The binder covered a surface of loops and short strands, where exposed backbone ran between hydrophobic and polar side chains. That surface belonged to a Sushi domain-containing protein from Acanthomorphata, the spiny-rayed fishes, and the sequence used may be only part of the protein. All structures and binding effects described here were computed, and none was measured.

Target: KGVSLVGGEHQTPVPVGCGMPPPLEFGDISTVVKNNYDHGETVEYFCQTYYTLDGQTHKTCSNGQWTGEMRCLRPCTVTLDDMRRNNIGLKYKPDSKMYSPHKDFLEFNCTTGSPDGRLAMRQQCIDGVMLLPSCQ

Starting design, a 94-residue minibinder: GKKKGKGEESPKFKELASLLNQIKELYFELEKILKSKNKKSEENKKKIEEIKKRLEEIMKKVEKLKENADEYEKYVLRRIEKAKERVEDVFEMF

Modelled complex:
């Protein structure tokens, strides 16, 4: 806003634009990519199906630098082999091919024996990691 | 206004950016089907097969554009590869 004259010539910095936006792992920008963006322009990011956006939805070009941070958090997949090794199965039938987004829950039951007590039979997916209970 | 002539985005860059956008459109079409309650209908199975064919055709065009790519075009090419992978990942979710 206020720019003072110093020694003679008036100097008003012109904001610098940005190059192409950085990639987002397991996501992308939603608009057509350009090779150059003006200061103040924003780009919207999305995460691929079942990944969860953590952080901001847009990056903004700010005087030569893209600002704004986000991550695409991983879903969990639980295979039949994983469950078989632990003597567990799913308590209910999921509608999808066993993709649990970040923070979603799965509940297991024993296919053999009873819970060994180390973990609860209801577990939450945390960024691609789901701890599996076990039955003995 | 960008009347610089040779300083503008190259025709190859523009074509690659357009192809990238077409892959993103395929991704969103496919995601819409995946999340619909009738995702396994015969109509949607036909749409999924059409999307597979359209992706294949797009990638054939991309292959013709890879030679002598500059820095900007290489960036778009890397994004195209990731976009293709994203579409393929969704195919496996059905």
């Amino acid at each position: 806003k206020g720019v003072s004259l110093v020694g003679g010539e008036h100097q008003t910095p012109v904001p610098v634009g940005c190059g192409m936006p950085p990639p987002l792992e397991f996501g992308d920008i939603s608009t057509v990519v350009k090779n150059n963006y003006d200061h103040g322009e924003t780009v919207e990011y999305f995460c691929q199906t079942y990944y969860t956006l953590d952080g901001q939805t847009h990056k903004t070009c700010s005087n030569g630098q893209w600002t704004g941070e986000m991550r695409c958090l991983r879903p969990c997949t639980v295979t039949l082999d994983d469950m078989r090794r632990n003597n567990i199965g799913l308590k209910y039938k999921p509608d999808s091919k066993m993709y649990s987004p970040h923070k979603d829950f799965l509940e297991f039951n024993c296919t053999t024996g009873s819970p060994d007590g180390r973990l609860a039979m209801r577990q939450q997916c945390i960024d691609g990691v789901m701890l599996l209970p076990s039955c003995q | 206004g960008k009347k610089k002539g040779k300083g503008e985005e190259s025709p190859k860059f523009k074509e690659l950016a357009s192809l990238l956008n077409q892959i993103k459109e395929l991704y969103f079409e496919l995601e819409k089907i995946l999340k619909s309650k009738n995702k396994k209908s015969e109509e949607n199975k036909k749409k999924i097969e059409e999307i597979k064919k359209r992706l294949e055709e797009i990638m054939k065009k991309v292959e013709k554009l890879k030679e002598n790519a500059d820095e900007y075009e290489k960036y778009v090419l890397r994004r195209i590869e990731k976009a293709k992978e994203r579409v393929e990942d969704v195919f496996e979710m059905f």

The binder faced the target mainly with helices 1 and 3 and its N-terminal loop. Each mutant was made from, and compared with, the best design up to that point, called the parent sequence. Substitutions always refer to the binder.

## R79Y

R79, in helix 3, formed a salt bridge with the target's D28 and hydrogen bonds to the backbone of its P21 and P22. For R79Y, predicted binding to the target was lower. Tyrosine kept those backbone bonds and lay against the target's P23, I29 and V33, while the binder's K24 paired with D28. The added packing apparently could not replace a positive charge at position 79.

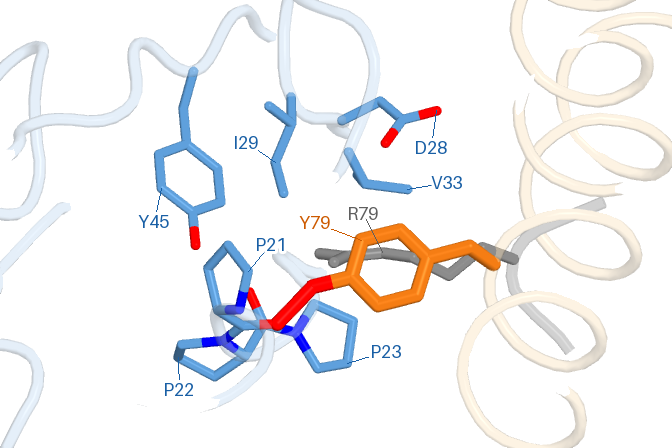
R79Y near the target's P21, P22, P23, D28, I29 and V33, with the old side chain in gray, the new one in orange and target residues in blue. Only one of the repeated predictions is pictured each time, with dashes for its possible hydrogen bonds; the text follows the consensus of the predictions, so the two can differ.

## L20I/L34F

In helix 1, L20 grazed the target's D28 and V33, and L34 rested on its Y50. The pair of substitutions was predicted to destabilize the complex. F34 still met Y50 and I20 remained marginal, but the binder lost contacts with the target's T31 and V32. Either new shape may have shifted the helix.

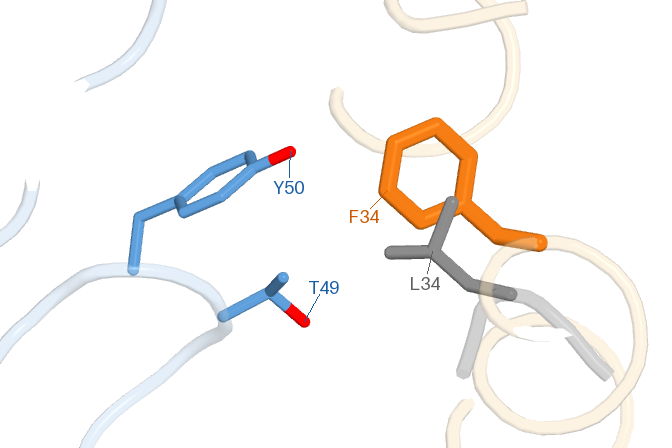
L34F beside the target's T49 and Y50.

## E9L

E9, in the N-terminal loop, lay against the target's N35 and hydrogen-bonded to its backbone. The E9L mutant showed a large loss in predicted affinity. Leucine kept the packing, but its side chain cannot form hydrogen bonds. The lost bond had probably helped to anchor this end of the binder.

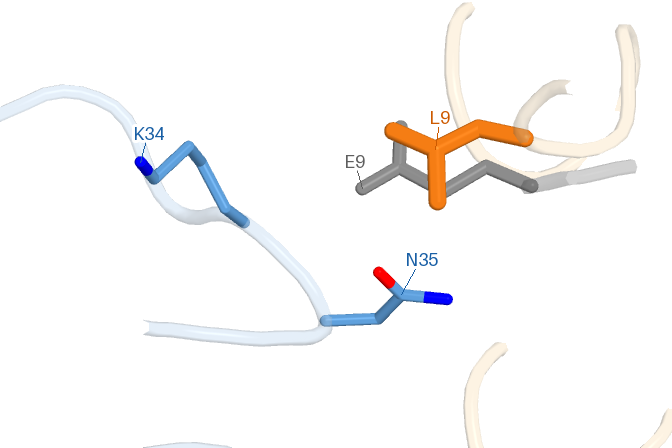
E9L beside the target's K34 and N35.

## Y75H/R79F

Y75, in helix 3, touched the target's M20 and bonded to the backbone of its P21, a turn away from R79 and its bridge to the target's D28. The modelled interaction suffered with Y75H/R79F. H75 kept only the M20 contact, and F79 settled against the target's M20, P23 and I29. Losing the polar bonds of both positions likely outweighed the packing, though their shares could not be separated.

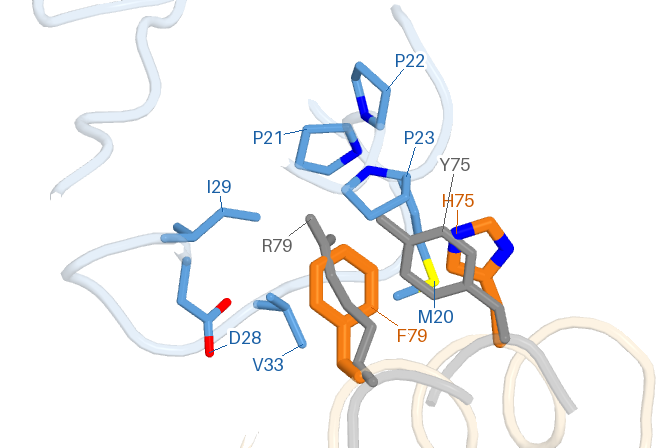
Y75H/R79F among the target's M20, P21, P22, P23, D28, I29 and V33.

## N21F/F28M

In helix 1, N21 touched the target's V32 and F28 sat against its F46. Binding was computed to be weaker for N21F/F28M. F21 reached the target's T31 as well as V32, but M28 found no lasting partner. The loss of the aromatic pairing with F46 was a plausible cause, although F21 may also have contributed.

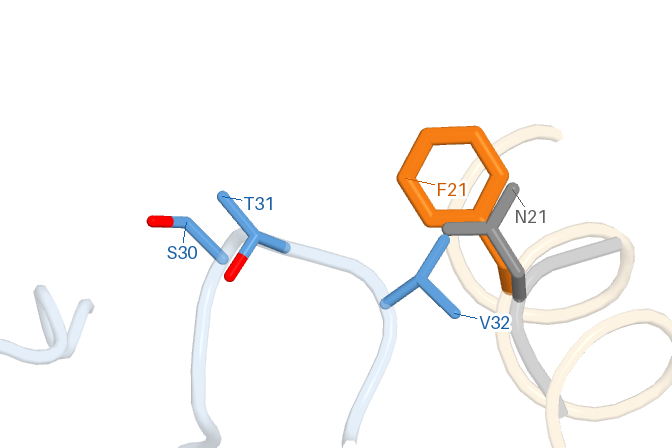
N21F beside the target's S30, T31 and V32.

## N21Q

This mutant changed only N21, with its light hold on the target's V32. N21Q was predicted to stabilize the complex and became the parent sequence. Glutamine hydrogen-bonded to the backbone of the target's S30 and V32 and lay along T31 and V32. One extra methylene evidently let the amide reach backbone groups that asparagine had missed.

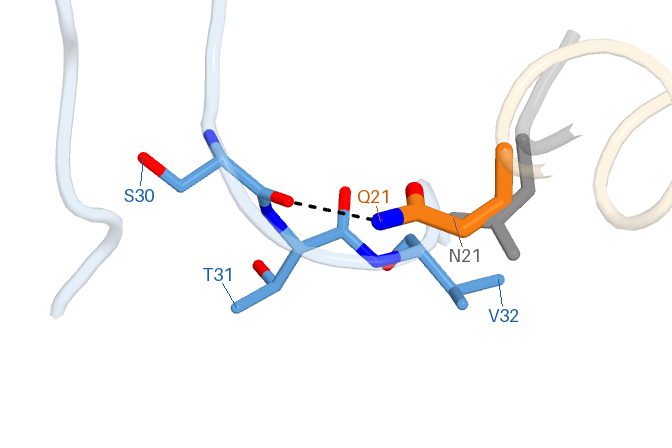
N21Q next to the target's S30, T31 and V32.

## F13L

F13, in helix 1, nestled among the target's M20, V33, K34 and N35. With F13L, predicted affinity fell sharply. Leucine retained M20 and N35 but lost V33 and K34, suggesting that the broad ring was needed to span the patch.

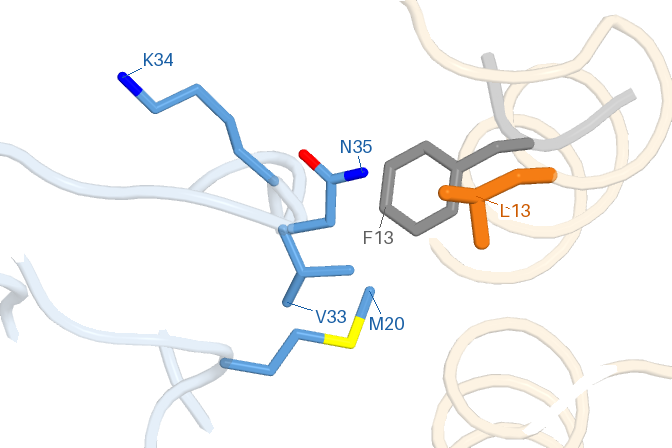
F13L among the target's M20, V33, K34 and N35.

## L20N/K40D

L20 and the loop residue K40 only brushed the target, at V33 and S96 respectively. The modelled interaction was essentially unaffected by L20N/K40D, and the parent sequence was kept. N20 stayed at the fringe of V33, and D40 made no persistent contact. Both positions probably contributed too little for their chemistry to matter much.

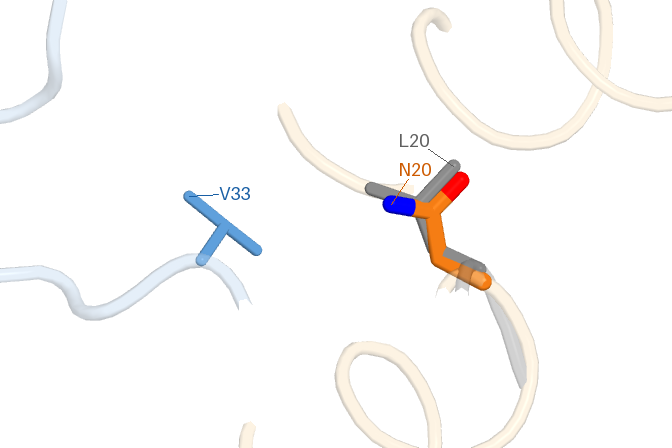
L20N near the target's V33.

## G5L/F13I

G5, in the N-terminal loop, had no regular partner, whereas F13 covered the patch around the target's M20 and V33. For G5L/F13I, predicted binding was much lower. Neither new residue held on to the target, and the binder's E9 lost its grip on the target's N35. As with F13L, removing the ring was the likely cause, though G5L was not tested alone.

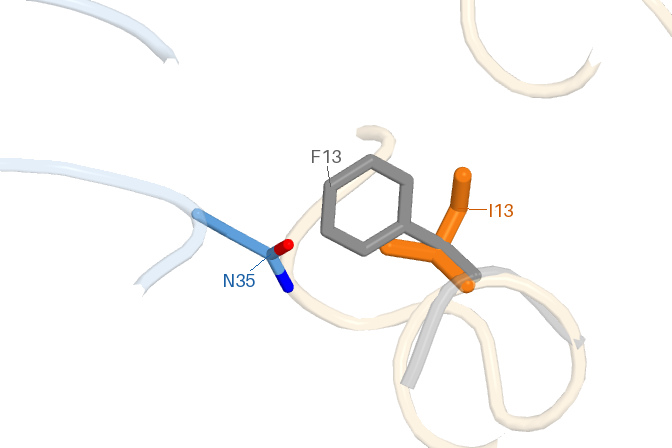
F13I near the target's N35, with the old binder laid onto the new pose.

## L34S/R79V

L34 leaned on the target's Y50, and R79 paired with its D28. L34S/R79V was predicted to destabilize the complex severely. The binder could not be placed reliably, so no new contacts could be assigned. Shortening both side chains presumably removed a hydrophobic contact and a salt bridge at once.

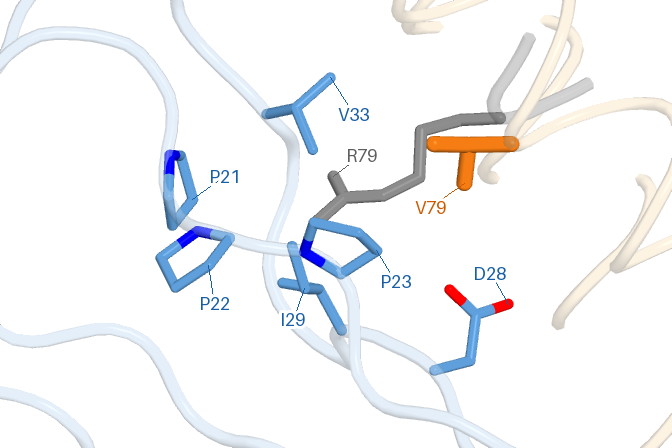
R79V with the target's P21, P22, P23, D28, I29 and V33.

## Q21F/E31R

Q21 bonded to the target's backbone at S30 and V32, and E31, further along helix 1, hydrogen-bonded to its T49. This mutant showed a large loss in computed affinity. F21 kept the packing without the bonds, and R31 only skimmed the target's F46, C47 and T49. Two polar anchors had gone together, and either could have accounted for much of the drop.

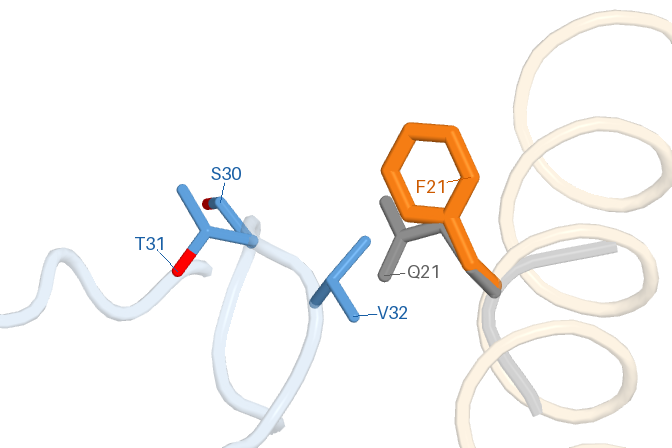
Q21F beside the target's S30, T31 and V32.

## K39F/R79Y

The loop residue K39 hydrogen-bonded to the target's S96, and R79 bridged to its D28. The predicted interaction suffered heavily with K39F/R79Y. F39 hardly reached S96, Y79 rested only on the target's P23, and the binder's Q21 lost part of its hold. The drop exceeded that for R79Y alone, but the parent sequence had also changed, so K39F could not be blamed for the difference.

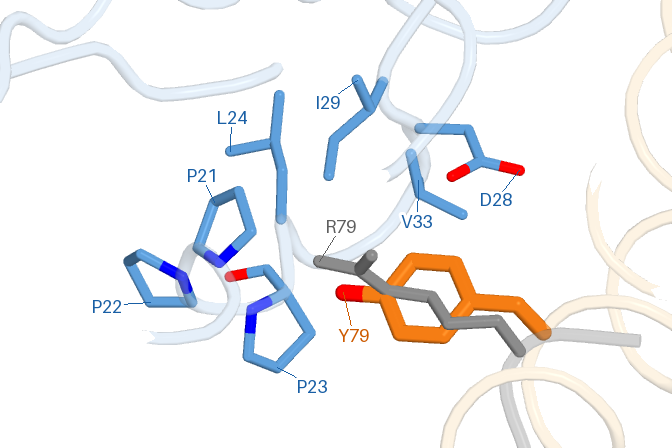
R79Y with the target's P21, P22, P23, L24, D28, I29 and V33.

## L34V

Here the only change was at L34, the partner of the target's Y50. Modelled binding was lower for L34V. Valine made just glancing contact with the target's T49 and Y50, and was probably too short. Since the mutant carrying F34 had also lost ground, more bulk was not an evident remedy.

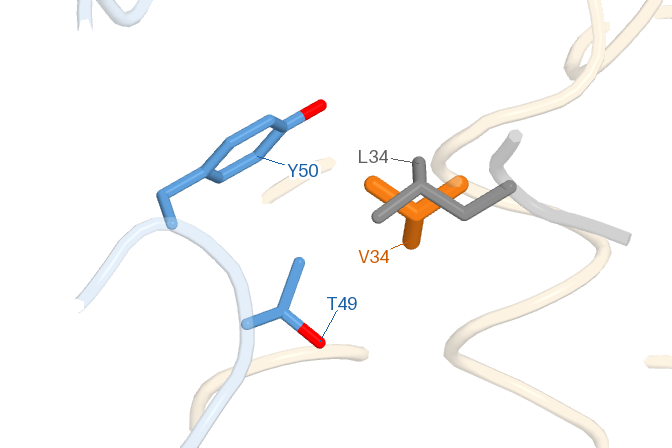
L34V beside the target's T49 and Y50.

## Y72L

Y72, in helix 3, touched the target's M20 and N35. Y72L was predicted to leave the complex about as stable as before, and was not carried forward. Leucine kept M20 and gave up N35. At the target's Q48, a hydrogen bond from the binder's D89 appeared and packing by its Y27 disappeared. The ring at position 72 seemed dispensable.

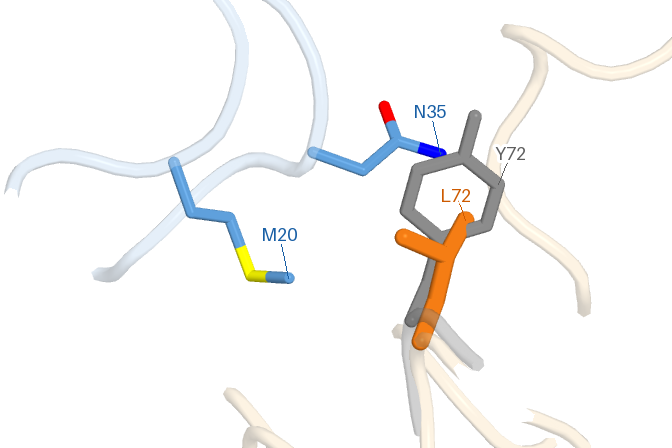
Y72L near the target's M20 and N35.

## F13W/E92Y

F13 filled the patch by the target's M20, and E92, in helix 3, had a backbone hydrogen bond with its K97. The mutant showed a steep loss in predicted affinity. W13 touched the same residues as phenylalanine, but Y92 had no stable contact and the binder's Q21 lost both backbone bonds. The larger ring may have displaced helix 1, although E92Y could also have been responsible.

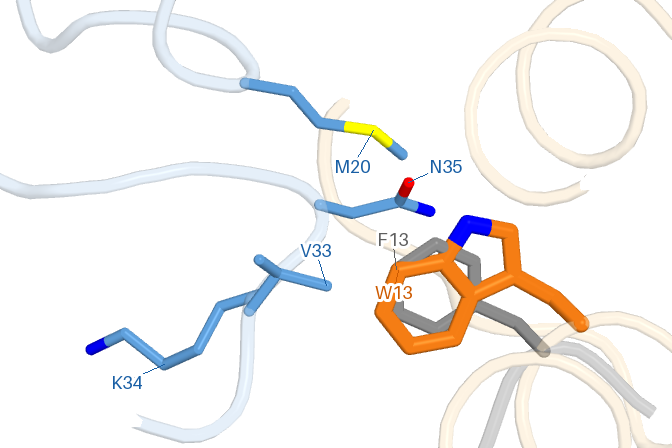
F13W among the target's M20, V33, K34 and N35.

## R86N

R86, in helix 3, bonded to the backbone of the target's G27, formed a salt bridge with its D28 and lay against its Q48. The computed interaction suffered with R86N. Asparagine kept only the Q48 contact, and the binder's Q21 loosened too. A short, neutral side chain apparently could not span this site as arginine had.

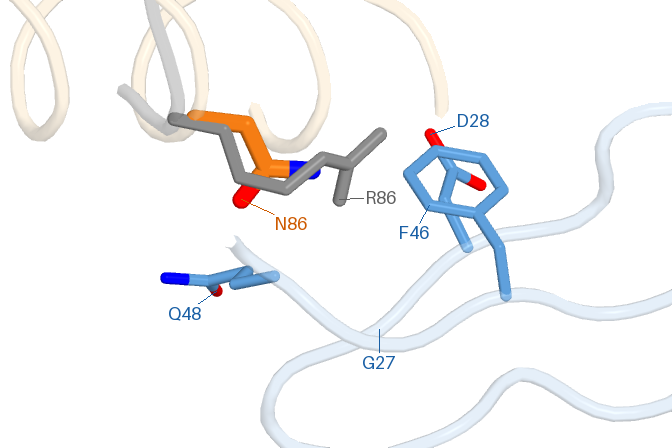
R86N near the target's G27, D28, F46 and Q48.

## G5L/Q21V

G5 had no regular target contact, while Q21 gripped the target's S30 to V32 loop. Predicted binding was far lower for G5L/Q21V. L5 grazed the target's N36, V21 scarcely reached its V32, and the binder's K24 lost its bond to the target's T31. Valine lacks both the length and the amide of glutamine, which likely mattered, though a cost from G5L could not be excluded.

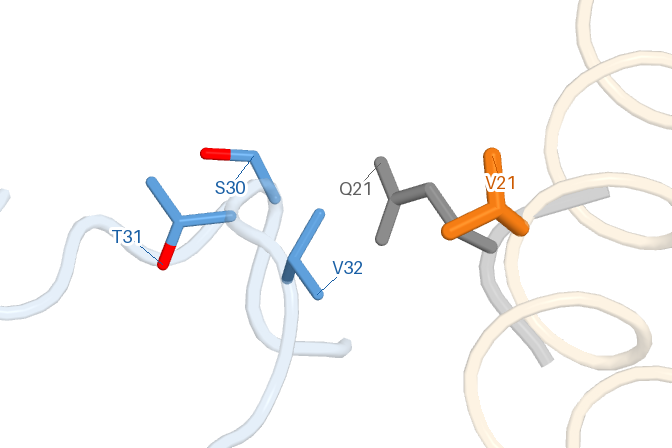
Q21V beside the target's S30, T31 and V32.

## Y27Q/Y75M

Y27, in helix 1, lay against the target's F46 and Q48 and bonded to the backbone of its T49. Y75 touched the target's M20 and bonded to the backbone of its P21. Y27Q/Y75M was predicted to stabilize the complex, and both substitutions were kept.

Q27 hydrogen-bonded to the target's Q48, and M75 stayed on M20, joined by the binder's V76. The binder's K24 gained packing with F46 and a salt bridge to D28, while its R86 lost the bridge to that aspartate. Slimmer, flexible side chains may have let the helices settle more closely, but neither substitution could be credited alone.

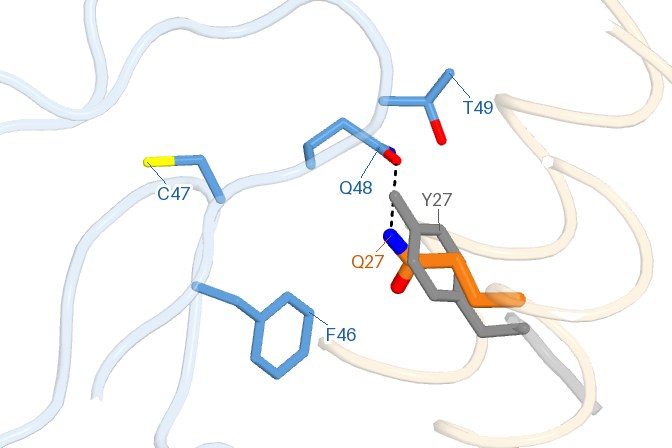
Y27Q near the target's F46, C47, Q48 and T49.

## The resulting design

The best design overall carried N21Q/Y27Q/Y75M. It was predicted to bind far better than the starting design, with a confidently modelled interface.

Its sequence: GKKKGKGEESPKFKELASLLQQIKELQFELEKILKSKNKKSEENKKKIEEIKKRLEEIMKKVEKLKENADEYEKMVLRRIEKAKERVEDVFEMF

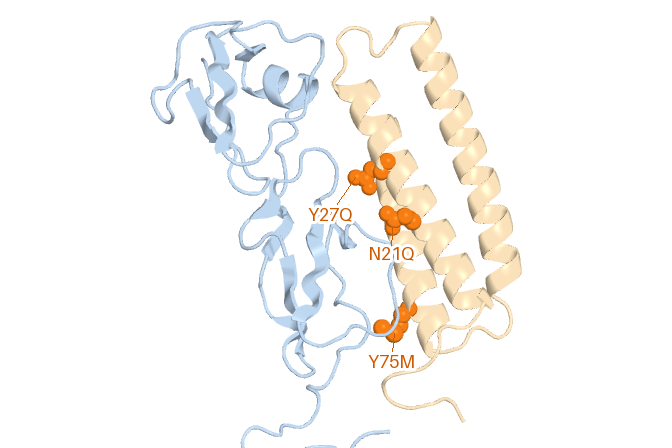
The whole final complex, with the target in pale blue, the binder in pale orange and the side chains that differ from the start as orange spheres.

## What this target wants

The predictions favored polar side chains that could reach the target's exposed backbone: binder E9 for N35, Q21 for S30 and V32, and K24 for I29 and T31. They also favored long, positive side chains around the target's D28, with binder K24 and R79 forming salt bridges and R86 bonding to the neighboring G27.

Hydrophobic contacts appeared to depend on fit. The preferred binder residues were phenylalanine at 13 for the target's M20 and V33 patch, and leucine at 34 for its Y50. On evidence from paired substitutions only, the models also favored F28 against the target's F46, E31 against T49, and Q27 with M75 against Q48 and M20. Binder M93 covered the target's T49, Y50 and Y99 but was never varied, while positions 20, 40 and 72 tolerated some change.

The predictions argued against hydrophobic replacements at binder positions 9, 21 and 79, against shortening R86 or L34, and against resizing F13. Extra packing did not rescue any mutant that had given up the charge at 79 or the amide at 21.